The starting design was an antibody Fv that sat against two loops of a bromo domain-containing protein from Cajanus cajan and the helices beside them.

Target sequence: MDRCKKLECWVILKRLMVGRDGWALKQPLVDDKSRSSNKEKISLENIESNLKKLKYSKVDEFANDMRLVFSYALQYPSWSEVHKTARRIKDTFELS

Starting heavy (HC) and light (LC) variable domains: VH: QVQLVQSGAEVKKPGESVKVSCKASGYTFYIAYIHWVRQAPGQGLEWMGWILLFNGKTQYNEKFKGRVTITADKSTSTAYMELSSLRSEDTAVYYCARIHGRNVYWGQGTTVTVSS VL: DIQMTQSPSSLSASVGDRVTITCKASQNIEEWLAWYQQKPGKAPKLLISSATYLHSGVPSRFSGSGSGTDFTLTISSLQPEDFATYFCQQDYSTPLTFGQGTKVEIK

Structure prediction before any mutation:
Amino acid sequence: MDRCKKLECWVILKRLMVGRDGWALKQPLVDDKSRSSNKEKISLENIESNLKKLKYSKVDEFANDMRLVFSYALQYPSWSEVHKTARRIKDTFELS
Amino acid sequence: QVQLVQSGAEVKKPGESVKVSCKASGYTFYIAYIHWVRQAPGQGLEWMGWILLFNGKTQYNEKFKGRVTITADKSTSTAYMELSSLRSEDTAVYYCARIHGRNVYWGQGTTVTVSS
Amino acid sequence: DIQMTQSPSSLSASVGDRVTITCKASQNIEEWLAWYQQKPGKAPKLLISSATYLHSGVPSRFSGSGSGTDFTLTISSLQPEDFATYFCQQDYSTPLTFGQGTKVEIK
Repeated sequence: MDRCKKLECWVILKRLMVGRDGWALKQPLVDDKSRSSNKEKISLENIESNLKKLKYSKVDEFANDMRLVFSYALQYPSWSEVHKTARRIKDTFELS
Repeated sequence: QVQLVQSGAEVKKPGESVKVSCKASGYTFYIAYIHWVRQAPGQGLEWMGWILLFNGKTQYNEKFKGRVTITADKSTSTAYMELSSLRSEDTAVYYCARIHGRNVYWGQGTTVTVSS
Repeated sequence: DIQMTQSPSSLSASVGDRVTITCKASQNIEEWLAWYQQKPGKAPKLLISSATYLHSGVPSRFSGSGSGTDFTLTISSLQPEDFATYFCQQDYSTPLTFGQGTKVEIK
């Protein structure tokens, strides 16, 4: 992934993490040890670490991890602040 | 496997308070909601409120306006519901339910009987 | 507050019957409806969330449909262990509200 693309991903991520809604998605949302997978613990902080460590070779890999974080949060009931926050963040993310 | 164990049955008089506990086991994450729901004999279910374990934020059903207090102790993995100024119509089974993502786990229920 | 109205209040059925229970919300709740099963003296058991999502460990004879205000729980072939009370719950906004329940009895 070239430097311009990495910077674009970084700007998108940091805007979402430091916004008022970032609190819900910074930490992992999944607690199912019977389905152990590195992706079970994905969070915005893990994605930040992955960007810093150059673990994404394509923008699509970054986008897929972001969407996984949203999908876990959207499993919470619609009345919940976790779900509502994820909807707002996802809508913002998909426009960019 | 998540288990929710509630405190034992209580018999109370009108005007008293009751505090029901709900202890979770097998759980390590705090982005979870604890709901309190009651069911009077022969009746449907009634939502009382929730607490978000992560930050202690609560929301209450306005029907109970000021009579219900929901708290949590992270160090013991226990949530509490206190209902004050008890009336005979508060006689019910009180349930806690833990919501984490799509998963919902229920406690066994606590019978509270209010009689003069 | 969002009122949830179930139909019927009770029904009698035989093993093998197809059973349909309906739930109507007093306003649009999109897909945010859950179905629960409750047996006497037991806590409710979640069967279906988001109107159609069948939870792990729930038999495939249970299915949910609908959106907006009209929702249906279907048991395609009733089994002896399915005799219970079923209720819907809106999961759209607080206060969370439940239907009054539908008791399914042996004919």

Structures and outcomes here were all computed, so any statement about binding is a prediction and not a measurement. Numbering runs sequentially along each chain. Binder residues are labelled HC or LC, and unlabelled ones belong to the target.

Both chains gathered around Trp79, in the loop from Tyr76 to Ser80. HC CDR-H2 lay on Trp23, while CDR-H1 and CDR-H3 reached the loop from Leu29 to Asp32. Each step mutated the best design so far, called the template, and was compared with it.

The first step changed LC Trp32 to Ala, removing a CDR-L1 ring that rested on Ser78 and His83. The variant matched the template in silico and was not kept. Alanine only grazed Ser78, and LC Tyr92 lost its hydrogen bond there, while LC Asp91 gained a backbone bond to Trp79. The ring was apparently dispensable at this stage.

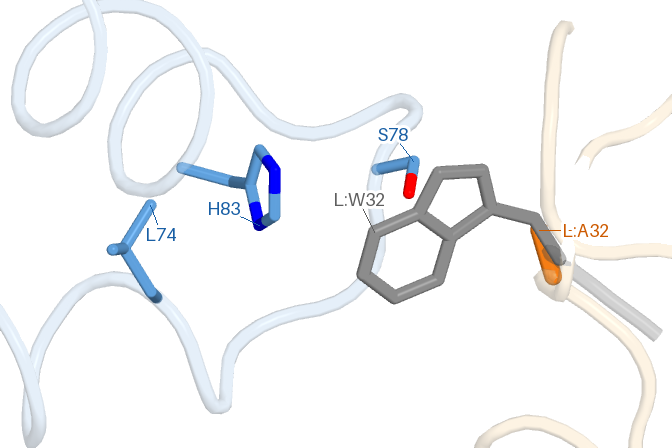
LC Trp32 to Ala near Ser78 and His83, with the old side chain gray, the new one orange and target residues blue. Each close-up shows one of several predicted models, with close polar atoms joined by dashes; the text goes by what most predictions agree on, which may be fewer bonds.

Next came HC Thr28 to Ile, at a CDR-H1 position with no lasting target contact. The prediction hardly moved, and the template stayed. Isoleucine found no partner either, so its hydrophobic surface presumably went unused.

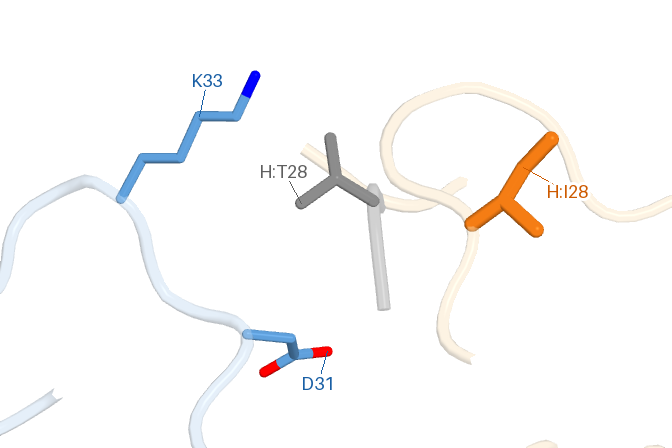
HC Thr28 to Ile, shown with Asp31 and Lys33.

Two mutations then came together: HC Leu52 to Phe, where leucine lay against Trp23, and HC Gly101 to Ser, where CDR-H3 brushed Gln75, Tyr76 and Pro77. The pair outperformed the template in silico and was carried forward. Phenylalanine spanned Trp23 and Val82, the latter no longer touched by HC Tyr33. Serine hydrogen-bonded to Gln75 and leaned on Tyr76. Either fuller hydrophobic packing or the new bond could have helped.

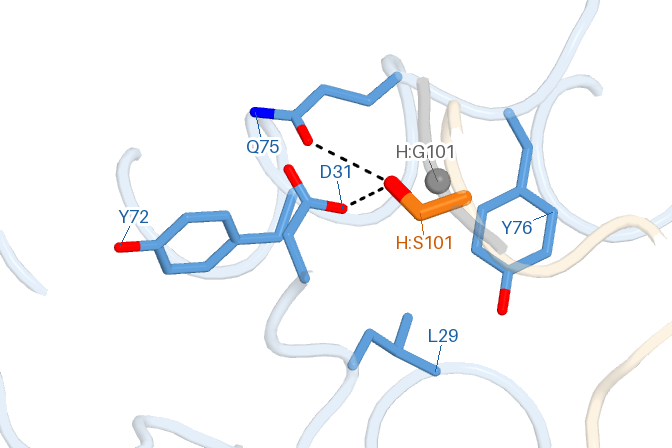
HC Gly101 to Ser among Tyr72, Gln75 and Tyr76.

HC Ser101 to Glu put a charge in place of the hydroxyl bonded to Gln75. In silico this underperformed, and serine was retained. Glutamate formed a salt bridge with Lys41 and still met Tyr76, but the Gln75 bond was gone. The ion pair may not have repaid that loss and the cost of stripping water from a carboxylate.

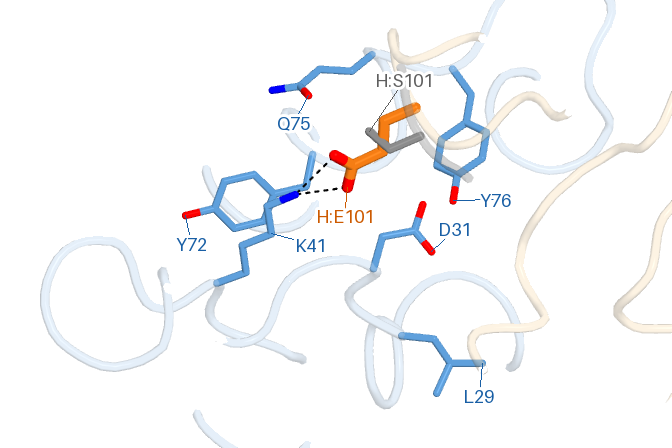
HC Ser101 to Glu, with Lys41, Gln75 and Tyr76.

In CDR-L3, LC Asp91 to Gln replaced a residue that touched Pro77 and hydrogen-bonded to Ser78 and Trp79. It outperformed the template in silico and became the new one. Glutamine kept only the Pro77 contact, and HC Lys57 now reached Glu81. The contacts do not readily explain the gain, though a neutral amide may be easier to bury beside proline and tryptophan.

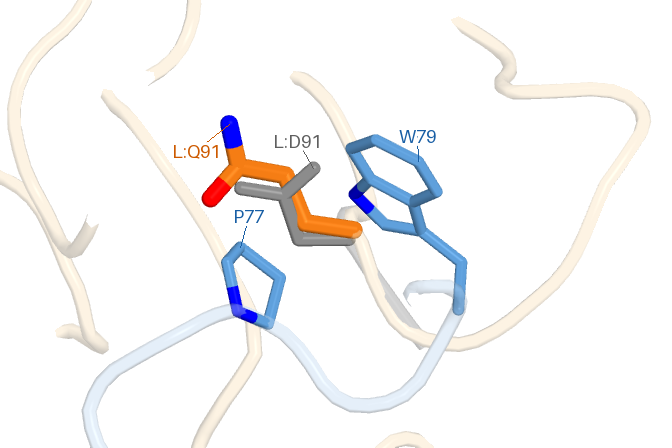
LC Asp91 to Gln beside Pro77 and Trp79.

HC Ser101 to Thr added a methyl group to the residue facing Gln75 and Tyr76. The variant underperformed in silico and was dropped. Threonine stayed against Tyr76 without bonding to Gln75, perhaps because its branch misdirected the hydroxyl. HC Phe29 also left Leu29, and HC Lys57 left Glu81.

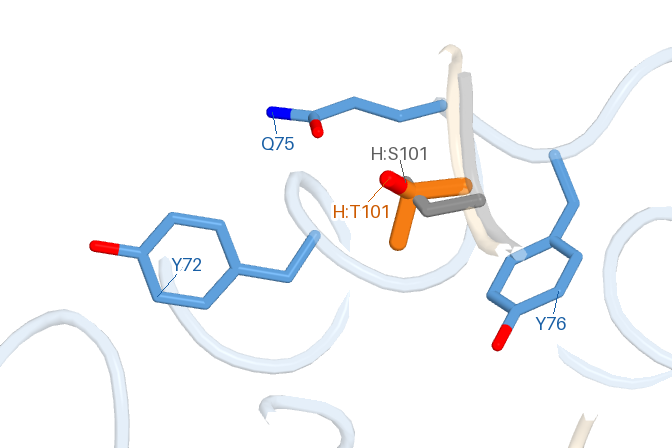
HC Ser101 to Thr near Tyr72, Gln75 and Tyr76.

HC His35 to Phe altered one of the residues surrounding Trp79. Predicted binding was about level, so histidine remained. Phenylalanine made no consistent target contact, suggesting that this position contributed little to holding Trp79.

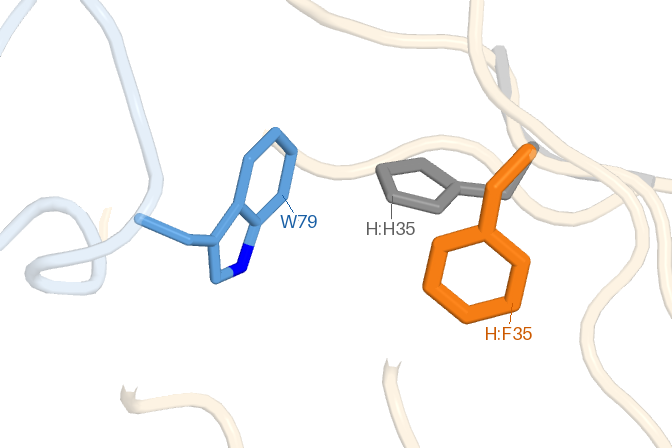
HC His35 to Phe, shown with Trp79.

The following step was HC Tyr33 to Met. This CDR-H1 tyrosine lay against Trp79 and Ser80 and hydrogen-bonded to the Glu81 backbone. The mutant underperformed the template by a wide margin in silico and was set aside. It could not be placed reliably on the target, so its contacts were unknown. Methionine probably could not replace a rigid ring that both packs and presents a hydroxyl.

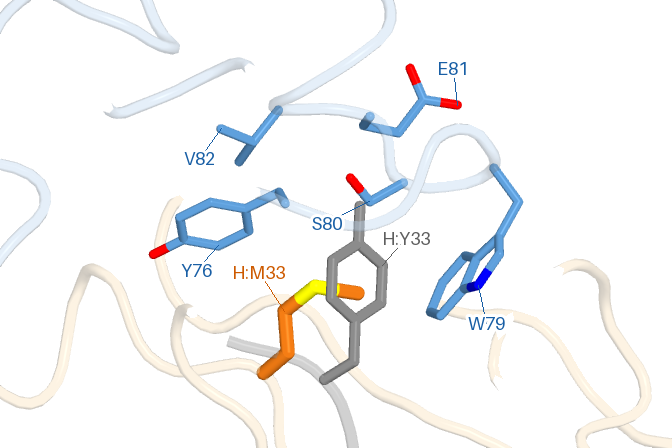
HC Tyr33 to Met, with Trp79, Ser80 and Glu81.

HC Phe52 to Gly removed the side chain spanning Trp23 and Val82. The template outperformed this variant in silico and stood. Glycine held neither residue, and although HC Tyr33 picked up Tyr76 and Val82 and HC Ile31 reached Ala24, the lost hydrophobic cover was apparently not made good.

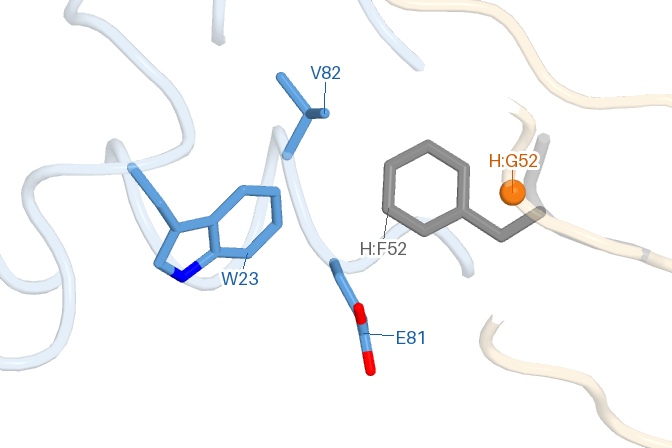
HC Phe52 to Gly near Trp23 and Val82.

Nearby, HC Phe54 to Ile exchanged the other ring on Trp23 for a branched aliphatic group. This underperformed in silico and was discarded. Isoleucine did not stay on Trp23, probably lacking the reach and flat face of phenylalanine. HC Tyr33 again gained Tyr76 and Val82, while HC Phe29 lost Leu29.

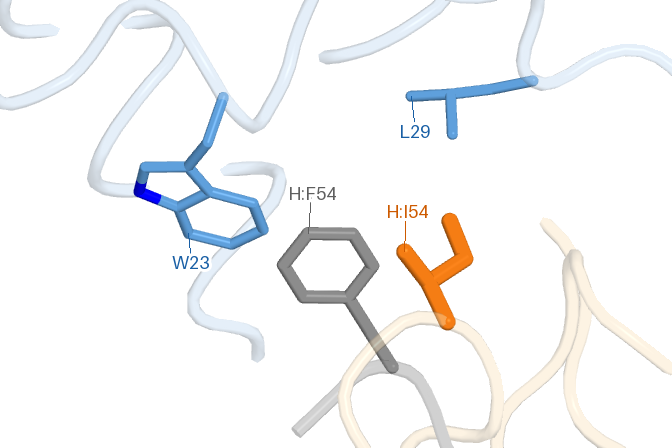
HC Phe54 to Ile, with Trp23 and Leu29.

HC Phe29 to Ser shrank a CDR-H1 residue that rested on Pro28 and Leu29. The mutation outperformed the template in silico and was adopted. Serine lay against Asp31 and bonded to it through its own backbone. HC Thr28 now hydrogen-bonded to the Asp31 backbone with both main chain and side chain, and HC Ile31 gained packing on Tyr76. Losing the bulky ring seemingly let the two loops pair closely.

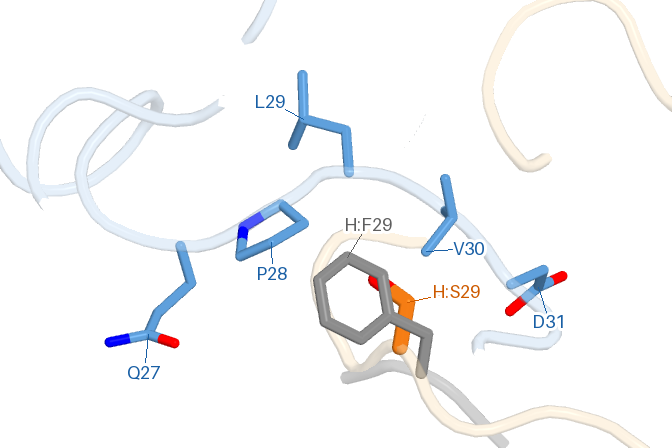
HC Phe29 to Ser along Pro28, Leu29 and Asp31.

One step combined HC Tyr33 to Leu with HC Phe54 to Met, replacing the ring at Trp79, Ser80 and Glu81 and a ring on Trp23. The pair underperformed severely in silico and was not kept. No dependable binding arrangement emerged. Both positions had suffered on losing a ring before, so either mutation or both could have been responsible.

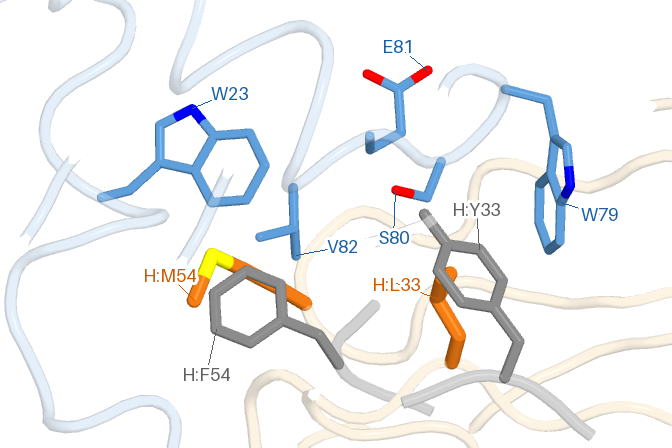
HC Tyr33 to Leu and HC Phe54 to Met, with Trp23, Trp79, Ser80 and Glu81.

HC Thr28 to Tyr was then paired with HC Ser101 to Tyr, at the residues bonded to Asp31 and Gln75 respectively. In silico the combination greatly underperformed, leaving the template in place. HC Tyr28 touched Asp32 but lost the Asp31 bonds. HC Tyr101 bonded to Gln75 and Tyr76 and spread onto Lys41 and Tyr72, while HC Ile31 left Tyr76. Broken loop pairing or crowding may have outweighed the added contacts, but the two mutations could not be separated.

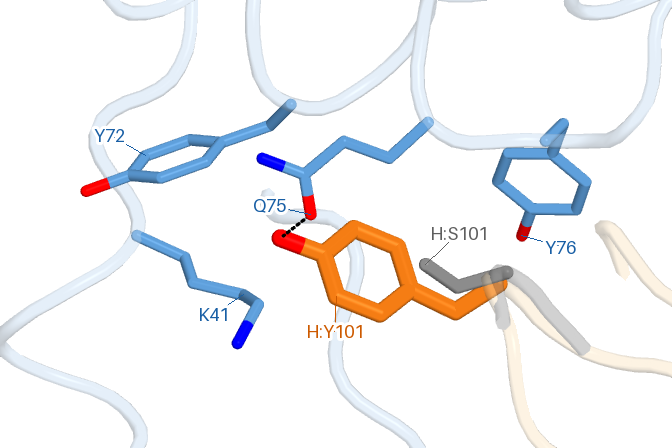
HC Ser101 to Tyr among Lys41, Tyr72, Gln75 and Tyr76.

HC Ser101 to Gln offered a longer neutral side chain at the Gln75 and Tyr76 contact. It performed on a par with the template in silico, and serine stayed. Glutamine lay against both residues and hydrogen-bonded to the Tyr72 backbone. That bond may have stood in for serine's, something neither glutamate nor threonine had supplied to this helix.

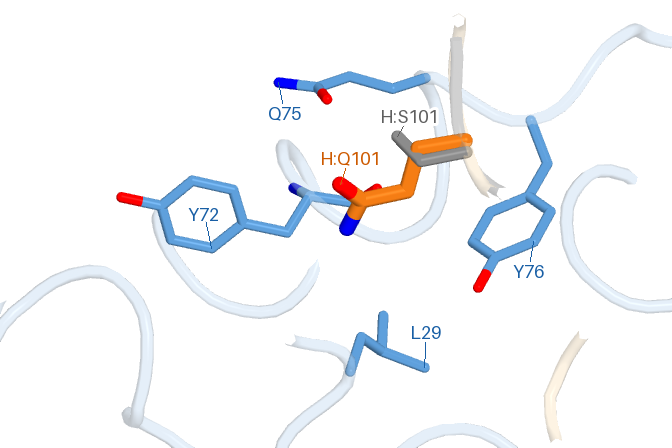
HC Ser101 to Gln, with Tyr72, Gln75 and Tyr76.

LC Thr94 to Leu enlarged a CDR-L3 residue that by then only skimmed Trp79. The computed outcome was essentially unchanged, and the mutation was not retained. Leucine did pack against Trp79, but more cover on an already well-surrounded ring apparently added little.

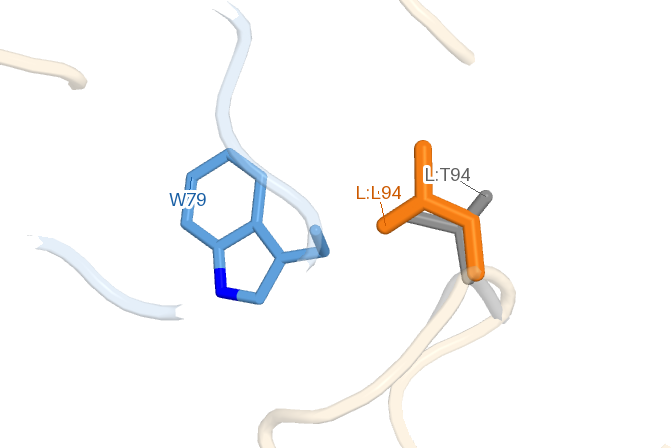
LC Thr94 to Leu beside Trp79.

HC His100 to Tyr came together with LC Trp32 to Val. The histidine hydrogen-bonded to the Leu29 backbone and Tyr76 and touched Val30 and Asp31, while the tryptophan now covered Tyr76, Pro77, Ser78 and His83. This variant underperformed heavily in silico and was dropped. Tyrosine bonded to the Leu29 and Val30 backbone but no longer to Tyr76, and valine barely reached Ser78. HC Ser29 lost its packing on Asp31, and HC Lys57 its salt bridge with Glu81. The earlier tolerance of LC Ala32 cast suspicion on the tyrosine, but the tryptophan had since gained contacts, so the cause remained open.

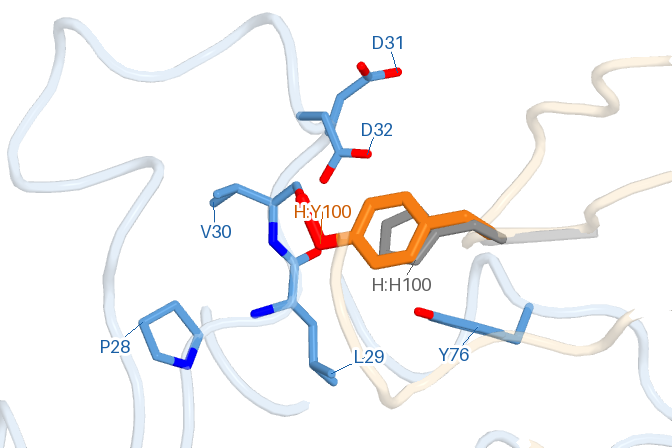
HC His100 to Tyr, with Leu29, Val30, Asp31 and Tyr76.

The best design overall carried HC Phe29 to Ser, HC Leu52 to Phe, HC Gly101 to Ser and LC Asp91 to Gln. It far outperformed the starting design in silico, with a confidently predicted interface.

Final sequence: VH: QVQLVQSGAEVKKPGESVKVSCKASGYTSYIAYIHWVRQAPGQGLEWMGWIFLFNGKTQYNEKFKGRVTITADKSTSTAYMELSSLRSEDTAVYYCARIHSRNVYWGQGTTVTVSS VL: DIQMTQSPSSLSASVGDRVTITCKASQNIEEWLAWYQQKPGKAPKLLISSATYLHSGVPSRFSGSGSGTDFTLTISSLQPEDFATYFCQQQYSTPLTFGQGTKVEIK

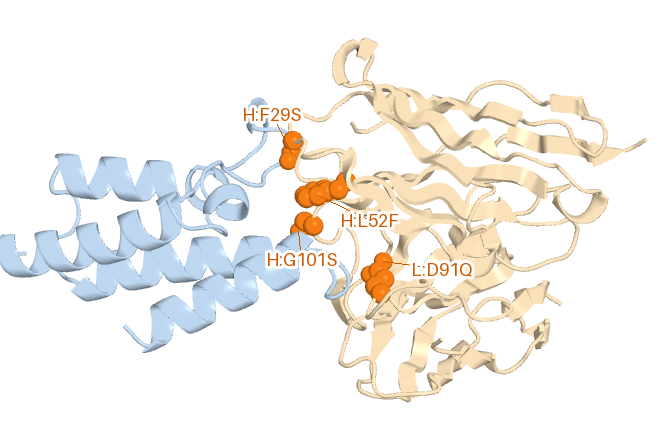
The whole final complex, with the target pale blue, the binder pale orange and side chains that differ from the start as orange spheres.

For this target, the predictions favored aromatic side chains on its tryptophans: HC Tyr33 against Trp79, with a hydrogen bond to the Glu81 backbone, and HC Phe52 and HC Phe54 on Trp23. They favored a small residue at HC position 29, with HC Thr28 bonding to the Asp31 backbone, and neutral glutamine over aspartate at LC position 91. HC position 101 did best with serine or glutamine, uncharged and able to bond to the helix bearing Tyr72 and Gln75. HC His100 linked the two target loops, and HC Arg98 and HC Lys57 formed salt bridges with Asp31 and Glu81, though none was tested alone.

The predictions argued against removing the rings at HC positions 33, 52 and 54, against glutamate or threonine at HC position 101, and against tyrosines at HC positions 28 and 101 together. Extra hydrophobic bulk near Trp79, at HC position 35 or LC position 94, brought no predicted benefit.